User: The target is a HicB family antitoxin from a bacterial type II toxin-antitoxin system: MEQIQTVKIQYLDPMETYAAHIQKNGDGWIGWIPEVPEVKGEEGTQEELLKTLENRLHKVLKAEWEEWCEQLEEDVKAGKLDHLIEEAVEDLRAGRCKDL
The starting design is a 77-residue minibinder: SLEEAIKLVALIFKNEVLEILSRYSGEEADREIRKLSKRYATPIGKLALVLTGSKEEMQKIVQSLLSKAFKEAKKAQ

Backbone model:
């Protein structure tokens, strides 16, 4: 019975930390990131597995950030320029922020 | 100025990260910080896009400010 281990993997821009679950599987290792299920892997060593998970996580997060950037640009171009500062402040207040 | 507004929002983000770190640890803290980062990215991004007019530059500003604020908060702990 193979024990599951938890290892932190960081994405540095912006700084985000995810838990990866890894486990011996026969002569090698398997792993996955529960909060990002498409990120999983299998390698012969723990070191190789963690590198694979890190690379795949970074690819997914980069794509998510690029999609967010496209959506934000689309929102701004839709004619909301005059109120962008107020919208930014309101978004902050709606998300629980100290009174500005 | 827009630059001053961006820096103020980033400072507020840093203070909220410190609050999370005072209440949570381990995976829970990481999860809460990730949620907070996504919440702050939109207001900072809107300001940065207005400032620069460039999607690419806005993304760099957002990622840099959030990462810097988080690193400063972790260092203060």
């Amino acid at each position: 019975m193979e024990q599951i281990q938890t290892v932190k993997i960081q994405y540095l821009d912006p700084m985000e930390t995810y838990a990866a679950h890894i486990q011996k599987n026969g002569d090698g290792w398997i792993g996955w990131i529960p909060e990002v299920p498409e990120v999983k892997g299998e390698e012969g060593t723990q070191e190789e597995l963690l590198k694979t998970l890190e690379n795949r996580l970074h690819k997914v997060l980069k794509a998510e950030w690029e999609e967010w950037c496209e959506q934000l640009e689309e929102d701004v171009k839709a004619g909301k320029l005059d109120h962008l500062i107020e919208e930014a402040v309101e978004d902050l207040r709606a998300g629980r922020c100290k009174d500005l | 100025s827009l630059e001053e507004a961006i820096k103020l929002v980033a400072l507020i983000f840093k203070n909220e990260v410190l609050e999370i770190l005072s209440r949570y640890s381990g995976e829970e803290a990481d999860r809460e910080i990730r949620k907070l980062s996504k919440r702050y990215a939109t207001p900072i991004g809107k300001l940065a896009l207005v400032l620069t007019g460039s999607k690419e530059e806005m993304q760099k500003i957002v990622q840099s400010l959030l990462s810097k604020a988080f690193k400063e908060a972790k260092k203060a702990q």
Where do they meet?

Model: The binder's three helices lie against two target regions. One is helical and largely hydrophobic, including Trp65, Trp68, Leu72, Ile85 and Leu92. The other consists of strands and loops bearing Lys8, Met15, Thr17 and Glu35. All structures and outcomes here are computed, with no experimental backing.

User: Take the best design so far as the template for each candidate. Does alanine in place of the binder's Lys46 reduce binding to the target?

Model: No, it greatly increases predicted binding. Lys46, on helix 2, lies against the target's Leu72 and Leu84 and forms a salt bridge with Asp91. Alanine instead meets the target's Leu81 and Ile85. On helix 1, the binder's Glu4, Ala5 and Leu8 gain contacts, while Val9 leaves target Leu92. Binder Thr42 also loses its hydrogen bond to target Trp68. A small nonpolar side chain probably lets the helices settle better onto this hydrophobic patch. This candidate becomes the template.

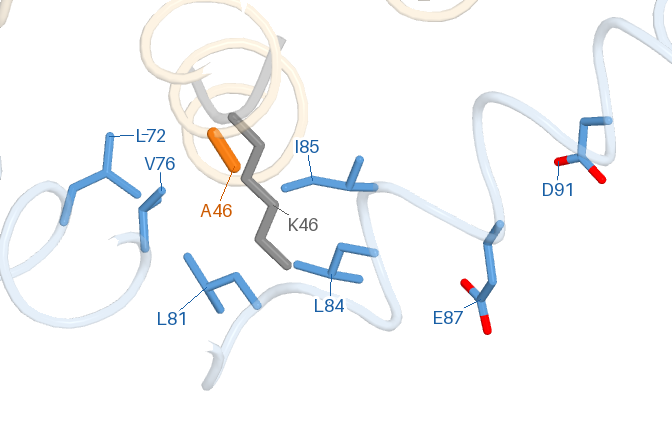
Alanine (orange) in place of Lys46 (gray), with target residues in blue, including Leu72, Leu81, Leu84, Ile85 and Asp91. Throughout, dashed lines are the polar contacts of just the one model drawn; the text goes by what most predictions agree on, which may be fewer bonds.

User: In your opinion, does isoleucine in place of Phe70 push the binder's affinity up or down?

Model: Up, according to the prediction. Both side chains reach from helix 3 to the target's Pro14 and Met15. Binder Gln63 gains contact with target Leu12, while binder Gln59 leaves target Trp65 and binder Lys71 loses a salt bridge to target Asp13. The smaller, branched side chain may fit this loop better than a ring does. Ile70 is carried forward.

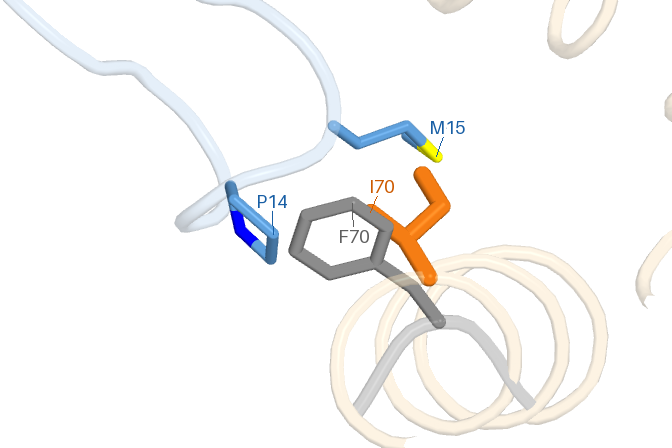
Isoleucine in place of Phe70, beside the target's Pro14 and Met15.

User: Is this binder improved by tryptophan in place of Gly45?

Model: It appears not; predicted binding worsens sharply. Gly45, on helix 2, only grazes the target's Trp68 and Leu72. With tryptophan, the binder cannot be placed reliably, so there are no new contacts to interpret. The helix likely passes too close to the target to accommodate a large ring. The template keeps glycine.

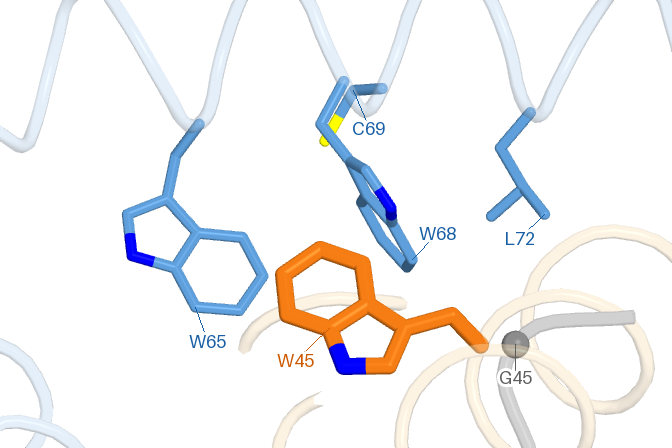
Tryptophan in place of Gly45, with the target's Trp65, Trp68, Cys69 and Leu72.

User: Imagine a binder that differs from the template only by lysine in place of Ala41. How would its affinity compare?

Model: Its predicted affinity is far lower. Ala41, on helix 2, rests against the target's Trp68, and the lysine candidate has no dependable bound arrangement. A long, charged side chain is probably hard to bury against that aromatic surface. Alanine stays.

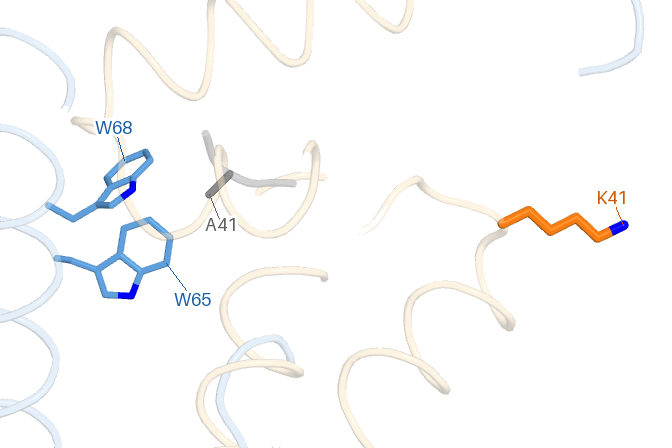
Lysine in place of Ala41, overlaid on the template's pose, with the target's Trp65 and Trp68.

User: Is binding diminished with glutamate in place of the binder's Asp30?

Model: Yes, modelled binding is diminished. Asp30, on helix 2, forms a salt bridge with the target's Lys8 and touches Thr17. Glutamate loses the bridge and only brushes Thr17. The binder's Arg34, Gln63 and Leu66 also lose contacts, though Gln59 regains target Trp65. Since the charge is unchanged, the extra length seems to misplace the carboxylate. Aspartate stays.

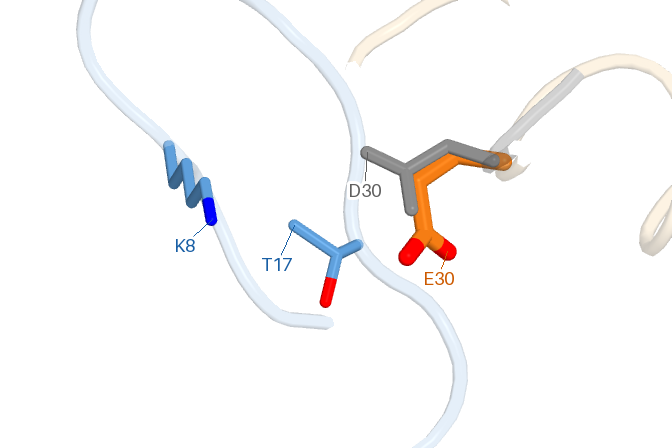
Glutamate in place of Asp30, with the target's Lys8 and Thr17.

User: Categorise lysine in place of the binder's Ile12: affinity-enhancing, affinity-reducing or affinity-neutral.

Model: Affinity-enhancing, as computed. Neither residue at this helix 1 position keeps a steady contact with the target, so contacts do not explain the gain. A polar side chain may simply suit a site that is likely exposed to water. Lys12 joins the template.

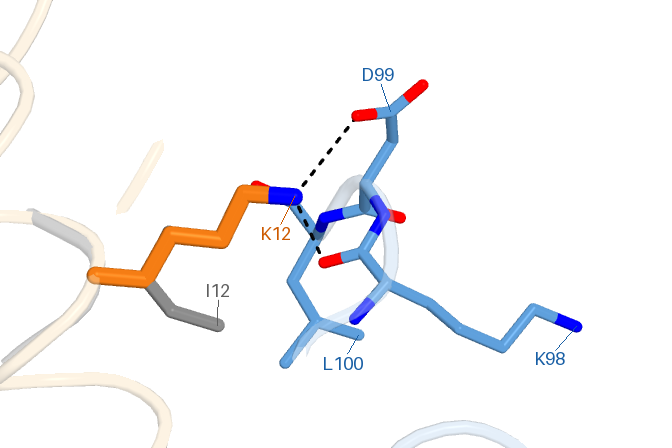
Lysine in place of Ile12, with the target's Lys98, Asp99 and Leu100.

User: Does tyrosine in place of the binder's Asp30 reduce binding?

Model: Yes, it reduces predicted binding. Tyrosine still touches the target's Lys8 and Thr17, but a neutral ring cannot form aspartate's salt bridge. Binder Arg31 picks up target Glu35, and binder Ser37 leaves target Met15. Packing apparently does not make up for the charge pair, and the template is unchanged.

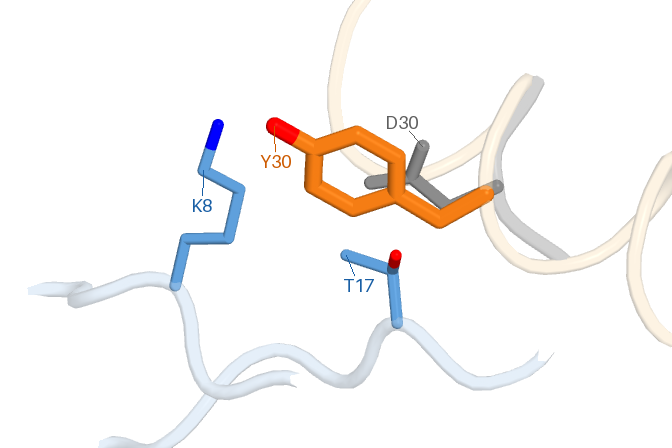
Tyrosine in place of Asp30, with the target's Lys8 and Thr17.

User: Would you say threonine in place of Lys12 pushes the binder's affinity up or down?

Model: Neither direction, the prediction suggests. Threonine touches the target's Lys98, where lysine has no lasting partner, while binder Leu8 loses target Asp91. A positive charge therefore seems unnecessary here. The template retains lysine.

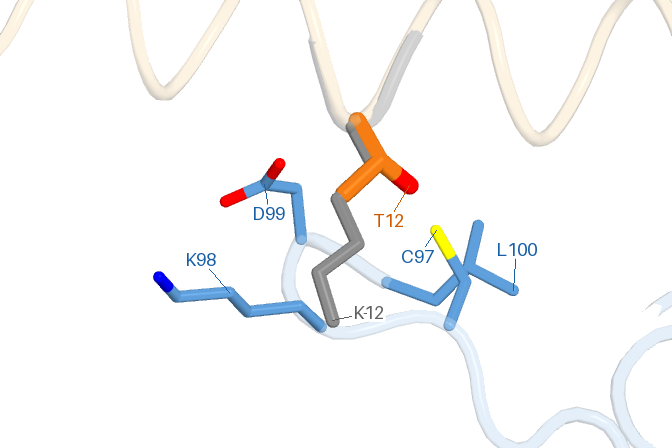
Threonine in place of Lys12, with the target's Cys97, Lys98, Asp99 and Leu100.

User: Is the binder improved by tyrosine in place of Thr42?

Model: It appears not; modelled binding worsens. Thr42, on helix 2, touches the target's Leu81. Tyrosine keeps that contact, adds the target's Trp68 and Leu72, and hydrogen-bonds to Asp75. Meanwhile binder Leu8 shifts from target Asp91 to Leu100. The added contacts do not explain the decline, though the bulky ring may disturb how the helices sit. Threonine stays.

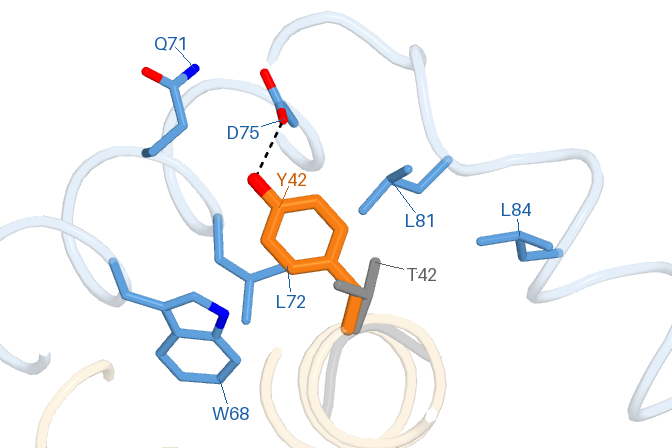
Tyrosine in place of Thr42, with target residues including Trp68, Leu72, Asp75 and Leu81.

User: Suppose the template's only change is lysine in place of Gln63. How would its affinity compare?

Model: Lower affinity is expected. Either side chain on helix 3 meets the target's Leu12 and Trp65. Elsewhere, the binder's Arg34, Val62 and Ile70 lose contact with the target's Glu16, Trp68 and Pro14, respectively. Gains for the binder's Arg31 and Gln59, including a hydrogen bond from Gln59 to target Trp65, apparently do not compensate. A charge beside hydrophobic residues may unsettle the packing. Glutamine stays.

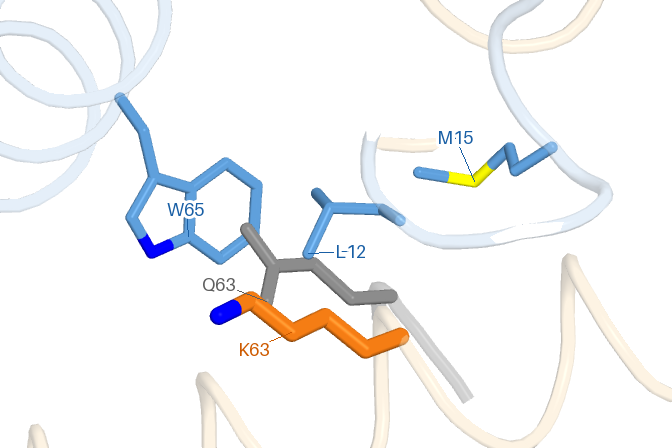
Lysine in place of Gln63, with the target's Leu12, Met15 and Trp65.

User: Is binding diminished with arginine in place of the binder's Lys71?

Model: No, predicted binding is about the same. Lys71, on helix 3, lies against the target's Asp13 and Pro14. Arginine keeps the proline contact and hydrogen-bonds to the backbone of Asp13. Either long, positive side chain seems to serve, and the template keeps lysine.

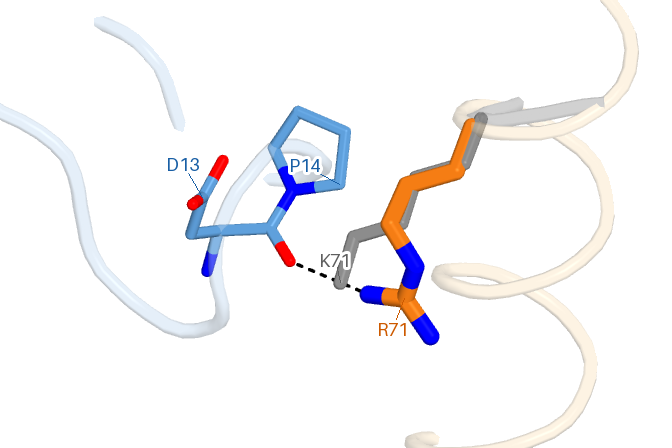
Arginine in place of Lys71, with the target's Asp13 and Pro14.

User: Categorise tyrosine in place of the binder's Leu2: enhancing, reducing or neutral for affinity.

Model: Affinity-neutral in the prediction. Leu2, at the start of helix 1, scarcely reaches the target's Val89, whereas tyrosine rests against it. That contact is probably too peripheral to matter much. The replacement is not carried forward.

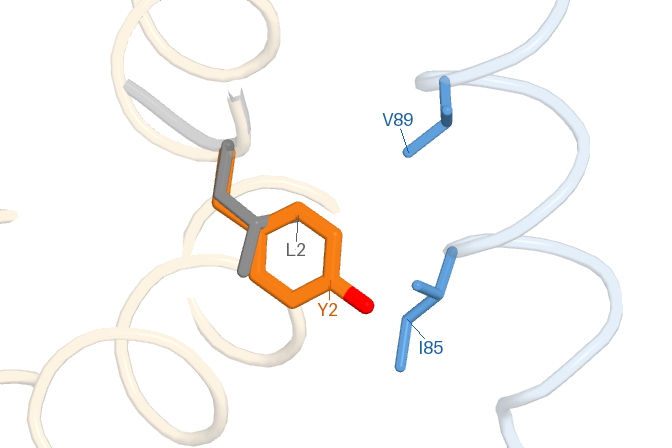
Tyrosine in place of Leu2, with the target's Ile85 and Val89.

User: Does valine in place of the binder's Ile33 reduce binding?

Model: No, computed binding holds. Ile33, on helix 2, only skims the target's Met15, and the shorter valine makes no consistent contact. There seems to be little to lose here. The template keeps isoleucine.

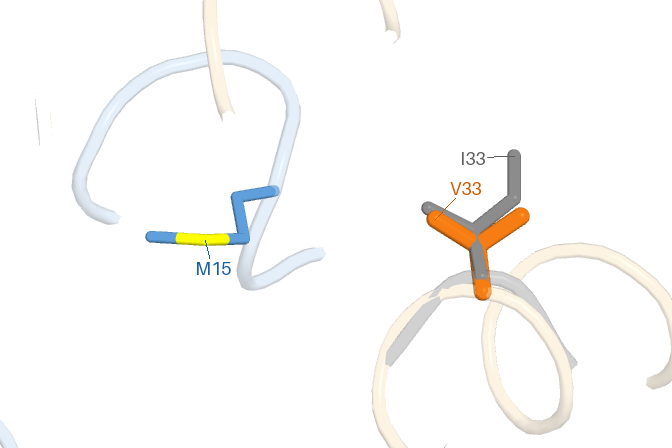
Valine in place of Ile33, with the target's Met15.

User: What is your view on serine in place of the binder's Gly45: does affinity go up or down?

Model: Down, as modelled. Serine sits against the target's Trp68 and Leu72, which glycine hardly reaches, but the binder's Met58 and Val62 both lose Trp68. Binder Ser37 also leaves target Met15, while the binder's Arg31 and Gln59 gain contacts. Together with the larger decline for tryptophan, this suggests that even a small side chain wedges the surfaces apart. Glycine stays.

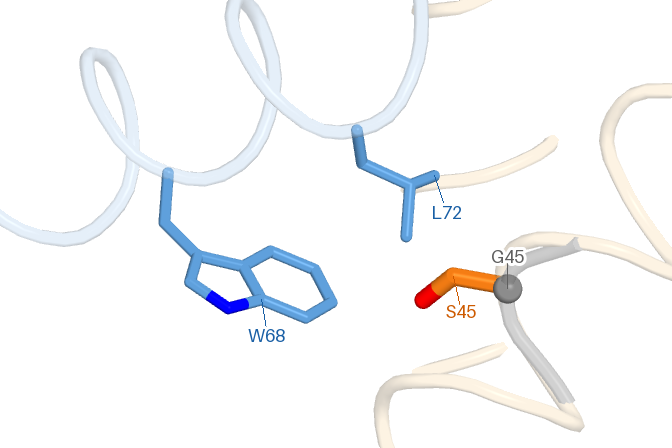
Serine in place of Gly45, with the target's Trp68 and Leu72.

User: Is the binder improved by leucine in place of Lys12?

Model: It appears not; predicted binding weakens. Neither residue holds a contact with the target, and new contacts from the binder's Leu8 and Leu11 to the target's Arg96 and Leu100 do not explain the result. With lysine and threonine alike, and isoleucine and leucine both behind lysine, the position seems to prefer polarity. Lysine stays.

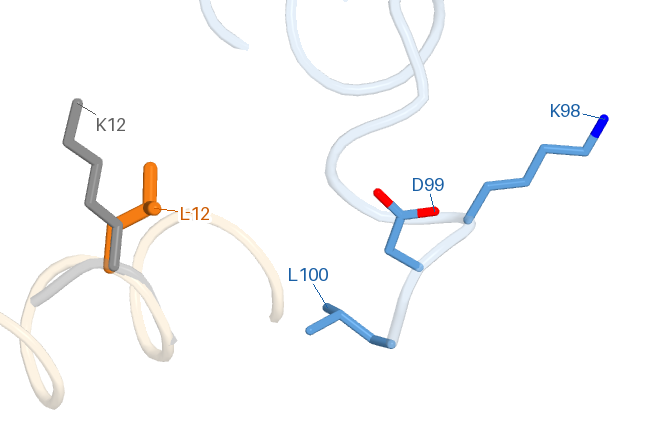
Leucine in place of Lys12, with the target's Lys98, Asp99 and Leu100.

User: Imagine the template, now carrying Lys12, with glutamate in place of Asp30. How would its affinity compare?

Model: Predicted affinity is lower than the template's. Glutamate touches the target's Thr17 but again lacks aspartate's salt bridge to Lys8. Binder Arg34 loses target Glu16, and binder Gln59 gains target Trp65. This supports the inference that both length and charge matter here, and aspartate stays.

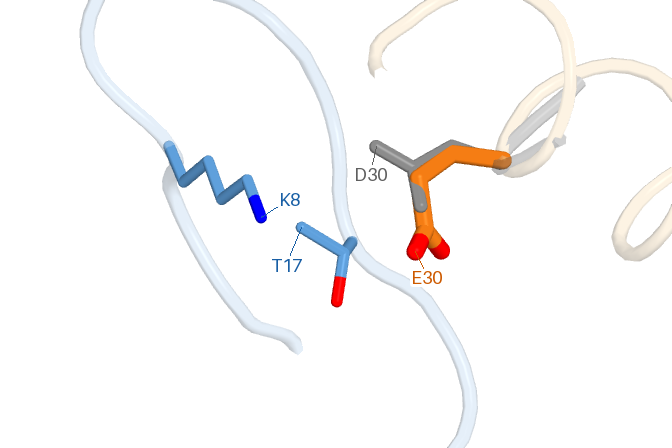
Glutamate in place of Asp30, beside the target's Lys8 and Thr17.

User: Which design is best overall?

Model: The candidate combining Lys12, Ala46 and Ile70, which has a confidently modelled interface and far better predicted binding than the start: SLEEAIKLVALKFKNEVLEILSRYSGEEADREIRKLSKRYATPIGALALVLTGSKEEMQKIVQSLLSKAIKEAKKAQ

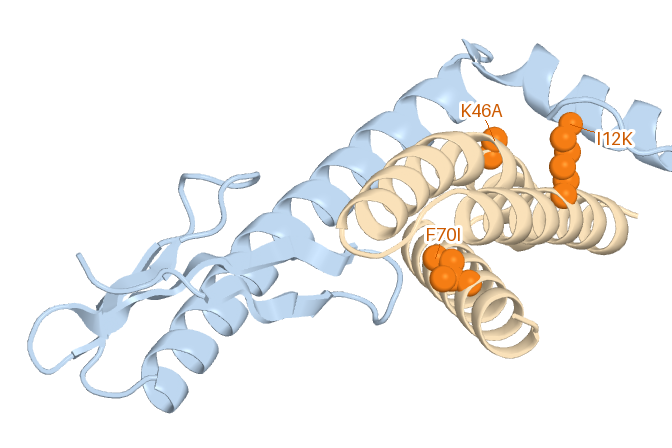
The whole final complex, with the target pale blue, the binder pale orange and the side chains that differ from the start as orange spheres.

User: What does this target want from a binder?

Model: The predictions favor small side chains where helix 2 meets the target's hydrophobic helices: Ala41, Gly45 and Ala46, with a modest Thr42. Around them, the binder's Leu47, Leu49, Met58 and Val62 supply hydrophobic packing and its Lys55 pairs with the target's Glu70 and Glu73, although no replacement tests these.

At the strands and loops, they favor a short acid at binder position 30 to pair with target Lys8, beside the binder's untested Arg34, which bridges to target Glu35. They also favor neutral glutamine at binder position 63, isoleucine over phenylalanine at 70 and, on helix 1, a polar residue at 12. Positions 2, 33 and 71 tolerate the replacements tried.

The predictions argue against lysine at binder positions 41, 46 or 63, anything larger than glycine at 45, tyrosine at 42, leucine or isoleucine at 12, and a longer or uncharged residue at 30. Added contacts alone are a poor guide, since a larger side chain can touch more of the target while its neighbours lose their hold.